Step notes: a two-helix minibinder for a helix-turn-helix protein

Target, a helix-turn-helix domain-containing protein from Staphylococcaceae: MKEIDETLIYVGKRLKDNREKLMYSQDEVSRRTNIPRIYISKIENGKLKEVKFKVLFKLCDFYRIKLSKILDEINL
Starting binder, a 73-residue minibinder: NKKKKLTKKERERLVKKLKKMARIIEFLINLKNQFIESGDDDEDDEDLLRELENLMDKMEQKYDEIKNILKNQ

Predicted structure:
Amino acid sequence: MKEIDETLIYVGKRLKDNREKLMYSQDEVSRRTNIPRIYISKIENGKLKEVKFKVLFKLCDFYRIKLSKILDEINL
Amino acid sequence: NKKKKLTKKERERLVKKLKKMARIIEFLINLKNQFIESGDDDEDDEDLLRELENLMDKMEQKYDEIKNILKNQ
């Protein structure tokens, strides 16, 4: 039985929070980024291993945040 | 440059952090390998690879900091 990967879940939650601050649906982010909505959903639910790294960085760039900053928060 | 001794609970928390960070580093290595294997060579890919490598370096630096804290006990 594998442990839940809290890091991936936290990253997904932070990206979801950013989307919600902008008041965008997943569909709206999908339209603006050309990222399929299913990948946005997978990322937000902590399933980053199922998504290419380019997609993750494209989403971070859209929100104007850096993945490094999100990971720094985990080490608080 | 003396440091306070850690309690057993504090030490266990740091060990947990190291394990979590090792998994993050492994994940980032896997992402880098996916990126290299995809063979996409456009301008955006070079910047993304650089950012991934910077992230890996940062995480390894923090890993070493915590390891040194535990070592100095």

The binder lays two helices against the target. Their nonpolar side chains face a greasy patch built from target residues L8, V11, F53, L56, F57, L67 and L71. Around it sit charged and polar groups: target K52 and K54 on one side, D61 and D72 on another, and the tail residues I74, N75 and L76 at the end. In the starting binder, I24, F27 and L31 of helix 1 and L48, L55 and M59 of helix 2 cover the patch, while K17, D45, K58 and K62 make polar or charged contacts at its rim. The structures here and every statement about binding come from computation; nothing has been measured. Each step changes the working design, which is replaced only when a change is predicted to improve it.

Step 1. The mutations are R23D + L48I. Binder R23, on helix 1, only grazes target E3; binder L48, on helix 2, rests against target F57. Together they are predicted to be harmless, with no real change, and the working design stays as it was. The model does not place the new side chains dependably. Isoleucine is as nonpolar as leucine and about the same size, which may be why little changes.

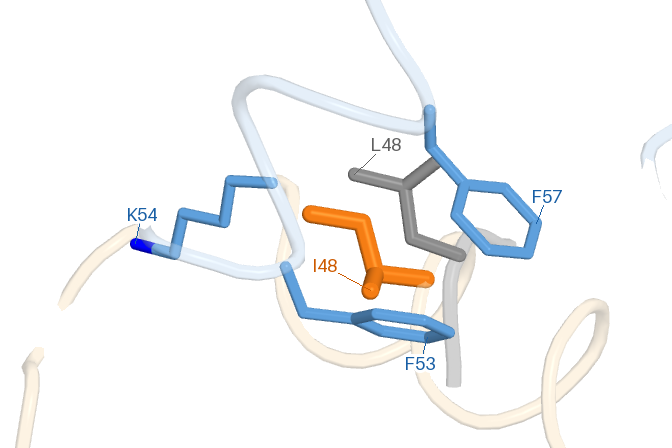
Close-up of L48I with target F53, K54 and F57; the old side chain is gray, the new one orange and the target's residues blue. Dashes in these pictures mark polar contacts in a single prediction; a bond that most other predictions lack is treated as absent in the text.

Step 2. The mutations are K17S + D45T. Binder K17 hydrogen-bonds to the backbone of target N75 and lies against that residue. Binder D45 pairs its negative charge with target K54. The double change is expected to reduce affinity and is dropped. Neither new contact can be read with confidence. Serine is short and uncharged, so lost reach toward N75 is one possible reason, but the pair does not show which mutation matters.

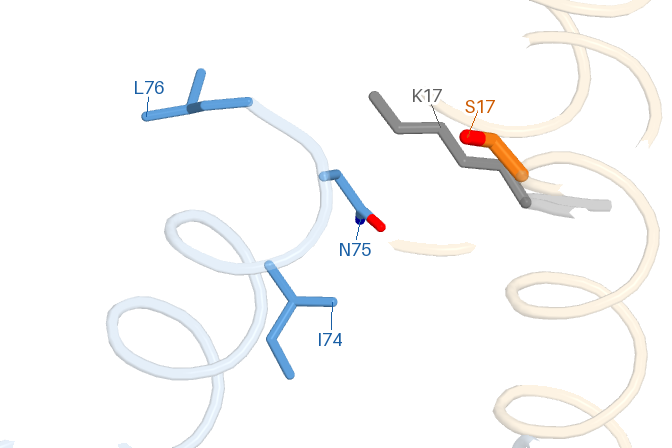
Close-up of K17S with target I74, N75 and L76.

Step 3. The mutation is R23->Y, alone this time. It swaps a long positive side chain for an aromatic one at a helix 1 position that has only a light touch on target E3. The variant is predicted to bind about as tightly as the working design, which is kept. Where the tyrosine settles is uncertain. The arginine had little contact to lose, which probably explains the flat result.

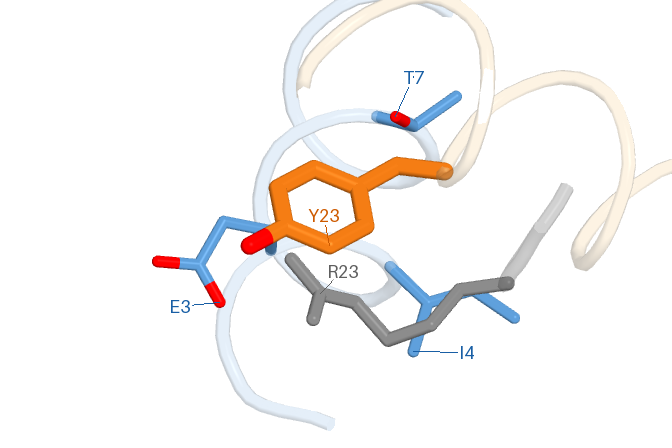
Close-up of R23Y with target E3, I4 and T7.

Step 4. The mutation is L48->Y. Binder L48 touches target F57 through nonpolar contact alone; tyrosine adds a ring and a hydroxyl group. The change is predicted to bind more tightly, and Y48 is carried forward. It now lies against target F53, K54, F57 and K58 and hydrogen-bonds to target D61. Elsewhere, binder F27 reaches target L71 and binder D40 pairs with target K52, while K17 loses its hydrogen bond to N75 and I24 its contact with T7. The likely reason is that tyrosine offers both aromatic surface and a polar group near D61.

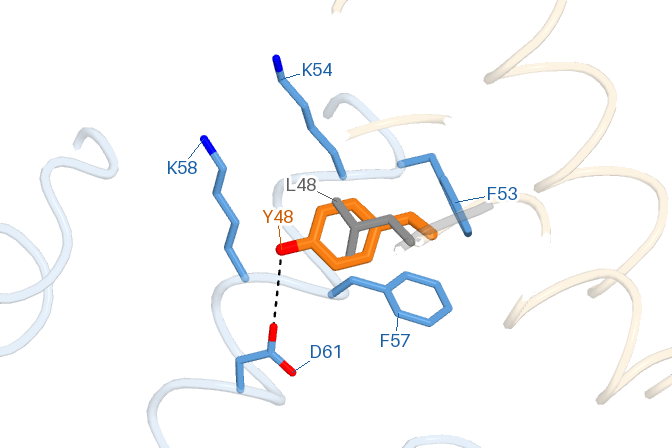
Close-up of L48Y with target F53, K54, F57, K58 and D61.

Step 5. The mutations are M21L + L49F. Binder M21 sits against target N75 from helix 1; binder L49, on helix 2, skims target F53. The pair is computed to be neither favorable nor unfavorable, so the working design does not change. L21 keeps a faint touch on N75, F49 finds no lasting partner on the target, and Y48 loses its contact with F53. Both swaps keep the side chains nonpolar, which may account for the small effect.

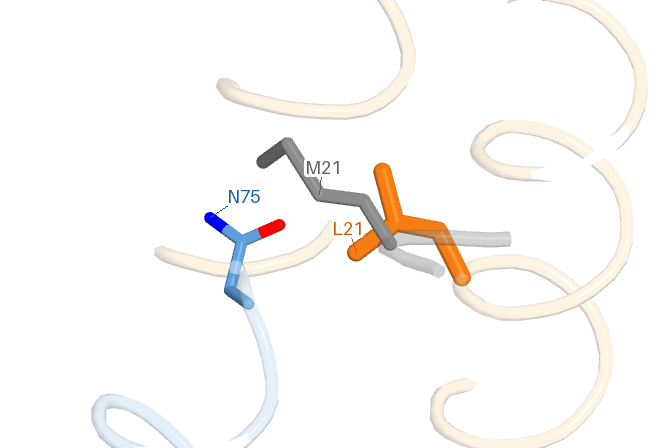
Close-up of M21L with target N75.

Step 6. The mutations are M21L + F35A. Binder M21 again contacts target N75, and binder F35, near the end of helix 1, covers target F53. This pair is expected to be a stronger binder and becomes the working design. L21 still meets N75, and even the small A35 stays against F53. Binder L49 now joins it there, while L28 loses target L71. A smaller residue at 35 may make room for L49, though the two mutations are not separated.

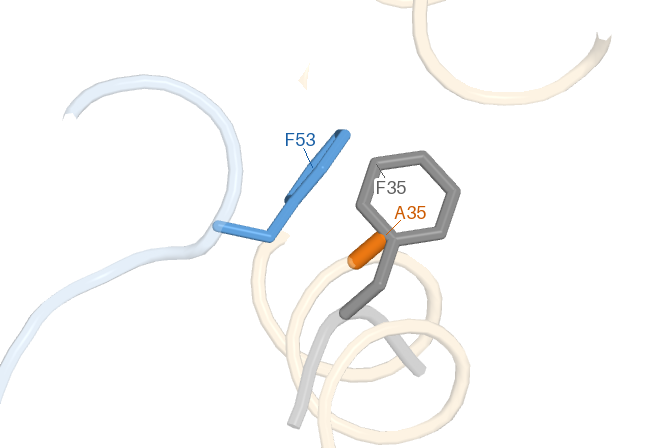
Close-up of F35A with target F53.

Step 7. The mutations are L21H + R23Y + F27R + Y48F. In the working design, binder L21 touches target N75, R23 forms a salt bridge with E6, F27 packs between L8 and L48, and Y48 covers F53, K54, F57 and K58 and bonds to D61. The set is predicted to be strongly harmful and is rejected. None of the four new side chains has a trustworthy position. Putting a charged arginine where F27 meets nonpolar target residues is a plausible cause, but the four changes cannot be told apart.

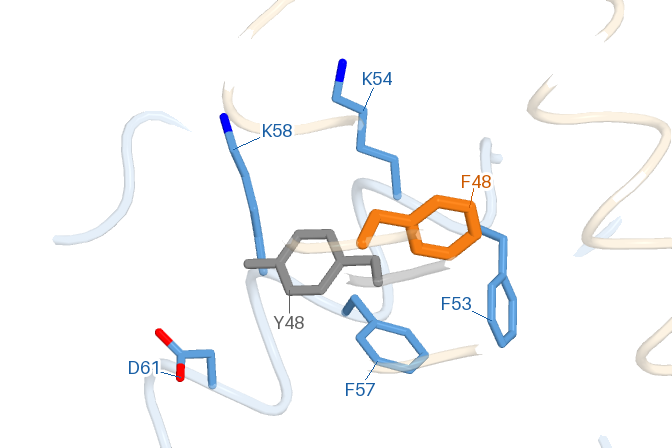
Close-up of Y48F with target F53, K54, F57, K58 and D61.

Step 8. The mutations are L21S + D45E + Y48V + L52Q. Binder L21 meets target N75, D45 grazes F53 and K54, Y48 spans F53 to D61 with its hydrogen bond, and L52 packs against F57. The combination is computed to be highly unfavorable, and the working design stands. The model cannot settle the new contacts. Valine has neither the ring nor the hydroxyl of Y48, so it cannot keep the bond to D61; this may be part of the loss.

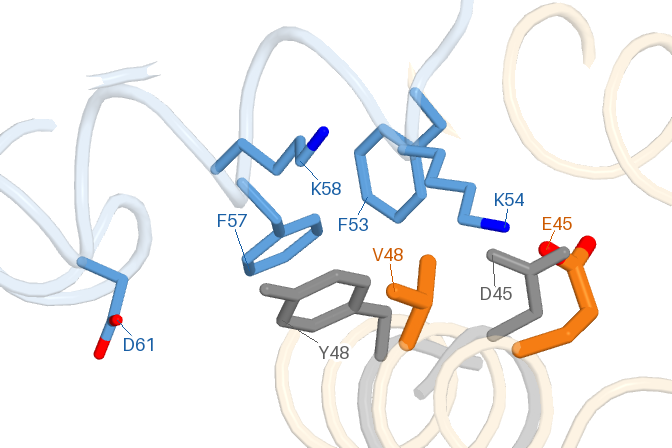
Close-up of Y48V and D45E with target F53, K54, F57, K58 and D61.

Step 9. The mutations are A35L + L49F. Binder A35 and L49 both rest on target F53, and both become larger nonpolar residues. The pair is predicted to bind more weakly, so it is not kept. L35 and F49 have no stable contact with the target, and Y48 also comes away from F53. New contacts from K17 to the backbone of L76 and from M59 to L71 do not make up for this. Crowding near F53 is a reasonable guess.

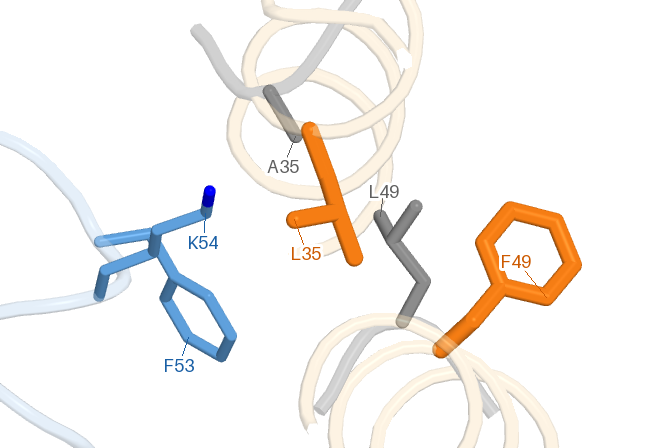
Close-up of A35L and L49F with target F53 and K54.

Step 10. The mutations are R23K + L31P + E51V + K58R. Binder R23 pairs with target E6, L31 packs on F53, E51 lies along F57, and K58 pairs with D72. This set is expected to reduce affinity greatly and is discarded. No new contact is resolved with confidence. R23K and K58R preserve positive charge, so suspicion falls more on L31P, since proline tends to disrupt a helix; the set does not prove it.

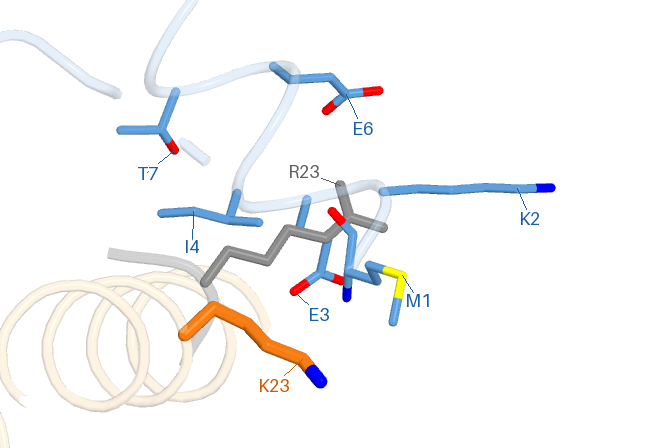
Close-up of R23K with target M1, K2, E3, I4, E6 and T7.

Step 11. The mutation is R23->N. The binder's arginine holds a salt bridge with target E6; asparagine is shorter and neutral but still polar. The change is computed to be favorable, and N23 enters the working design. It hydrogen-bonds to target E3 and rests against it, while binder K20 gains I74 and L28 regains L71. A compact polar group may suit this spot, although the contacts do not fully explain why it outdoes a salt bridge.

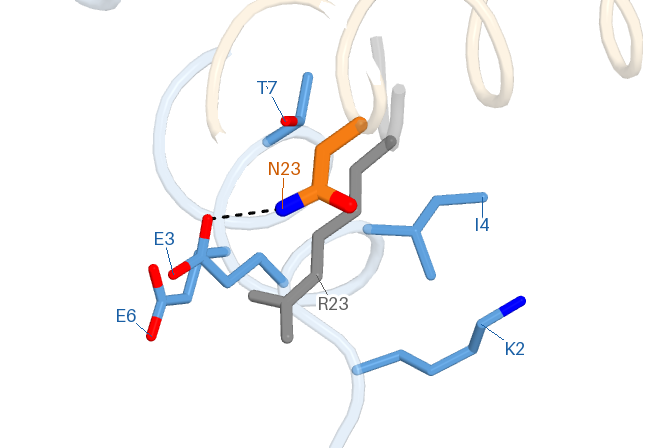
Close-up of R23N with target K2, E3, I4, E6 and T7.

Step 12. The mutations are D45T + D47A + L55M + M59F, all on helix 2. Binder D45 barely reaches target F53 and K54, D47 has no lasting contact, L55 packs on L67, S68 and L71, and M59 covers L71. The group is expected to enhance affinity and is carried forward. T45 packs on F53 and hydrogen-bonds to K54, M55 spans F57, L67 and S68, and F59 meets L71 and D72; A47 still touches nothing. More nonpolar contact with the patch is a likely contributor, but no single mutation can claim the gain.

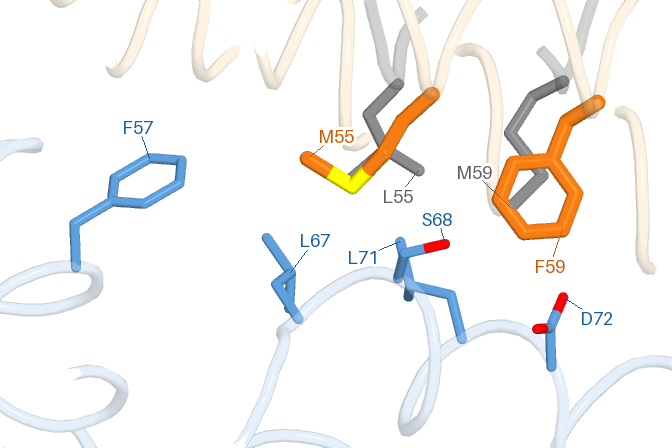
Close-up of L55M and M59F with target F57, L67, S68, L71 and D72.

Step 13. The mutations are E26G + D40V. Binder E26, on helix 1, lies against target I4; binder D40, in the loop between the helices, just brushes K54. The pair is predicted to be helpful and joins the working design. G26 has no steady contact, and V40 touches K54 as lightly as before. Instead, binder K17 and K20 reach target L76, and K20 hydrogen-bonds to the backbone of N75, while L21, N23 and I24 give up contacts with N75, E3 and L71. The contacts at the mutated positions do not explain the gain.

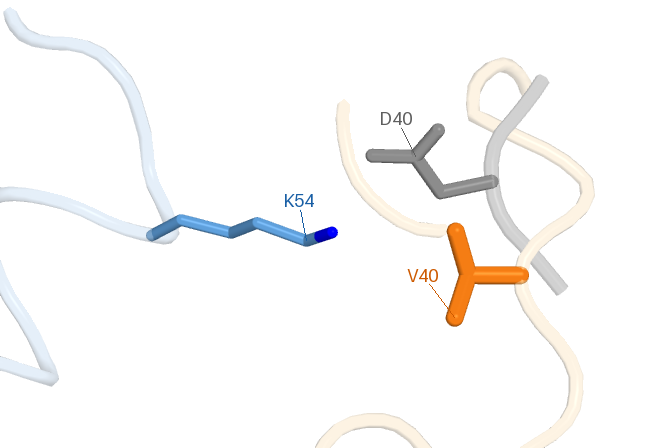
Close-up of D40V with target K54.

Step 14. The mutation is K17->R. Binder K17 packs on target L76, and arginine keeps the positive charge and the length. The result is predicted to be harmless but no better, so K17 stays. R17 holds the same contact with L76, and binder N23 gains hydrogen bonds to T7. The close likeness of the two side chains probably explains the tie.

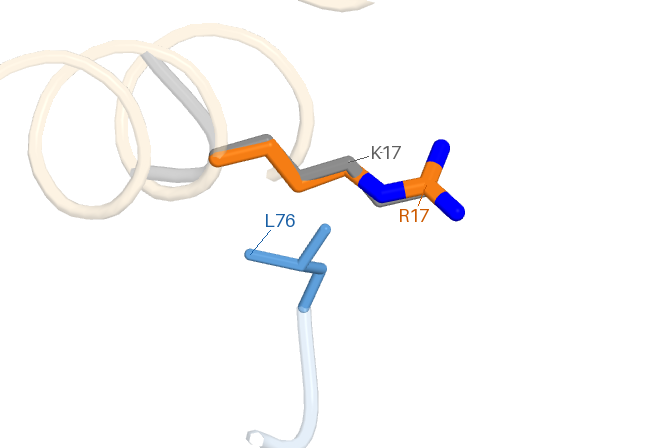
Close-up of K17R with target L76.

Step 15. The mutations are Q34Y + E51D + K58L + K62S. Binder Q34 hydrogen-bonds to the backbone of target V51 and F53, E51 does so to the backbone of L67, K58 pairs with D72, and K62 packs on L76. The set is predicted to bind far more weakly and is turned down. The binder shifts on the target: Y34 moves to K49, D51 only grazes F57, and L58 and S62 have no steady partner. Leucine cannot replace the charge pairing with D72, which may be one of several causes.

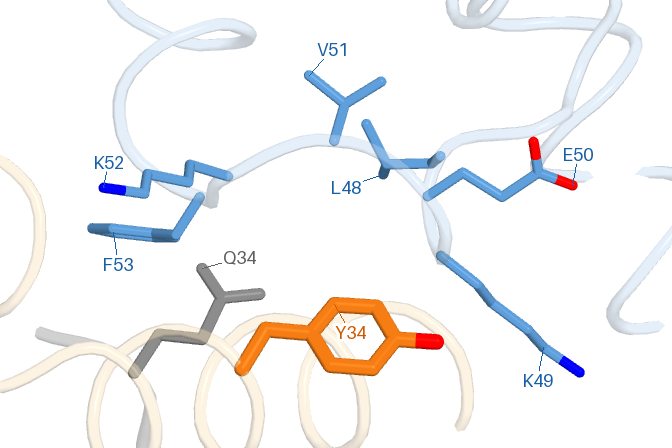
Close-up of Q34Y with target L48, K49, E50, V51, K52 and F53.

Step 16. The mutations are K20R + Q34M + Y48F + L52M. Binder K20 bonds to the backbone of target N75, Q34 to that of V51 and F53, and Y48 to D61, while L52 packs on F57. Together they are computed to be severely unfavorable, and the working design is retained. M34 and F48 still pack on F53, but the hydrogen bonds from 20, 34 and 48 to those partners are gone. R20 and M52 make only weak contacts. Losing polar partners is the likeliest reason, with no way to rank the four.

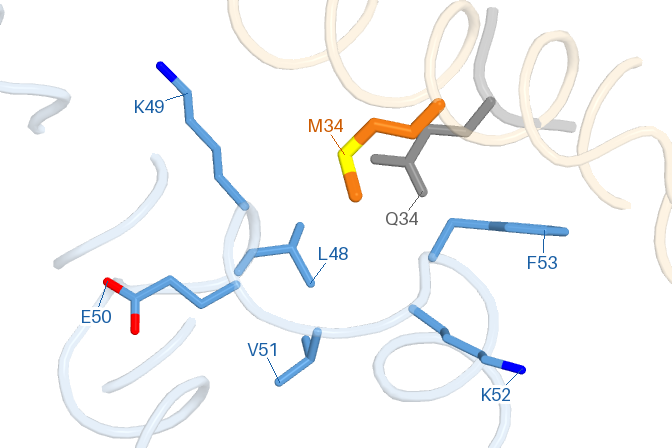
Close-up of Q34M with target L48, K49, E50, V51, K52 and F53.

The design left standing is the one from step 13, predicted to bind far more tightly than the starting binder: NKKKKLTKKERERLVKKLKKLANIIGFLINLKNQAIESGVDDEDTEAYLRELENMMDKFEQKYDEIKNILKNQ

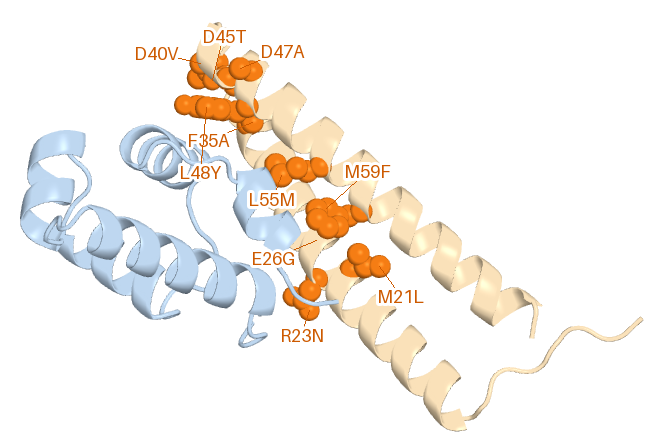
The whole final complex, with the target pale blue, the binder pale orange and the side chains that differ from the start as orange spheres.

What this target wants from a binder, as far as the predictions go, is a nonpolar face with a few well-placed polar groups. Binder I24, F27, L28, L31, L52, M55 and F59 should stay nonpolar to cover the patch around target L8, F53, F57, L67 and L71. Position 48 has the clearest lesson: tyrosine beats leucine when tested alone, and sets that replace it with phenylalanine or valine do badly, though always alongside other changes. Position 35 seems to favor a small residue, with the same caution.

At the rim, the predictions favor Q34 for the target backbone at V51 and F53, K58 for D72, and a long positive residue at 17, where lysine and arginine are equivalent. Asparagine is favored at 23, although its contact with E3 does not last into the final design. It seems wise to avoid charge at 27, proline at 31 and the loss of polar groups at 34 or 48, but these warnings come from combined mutations and deserve single tests.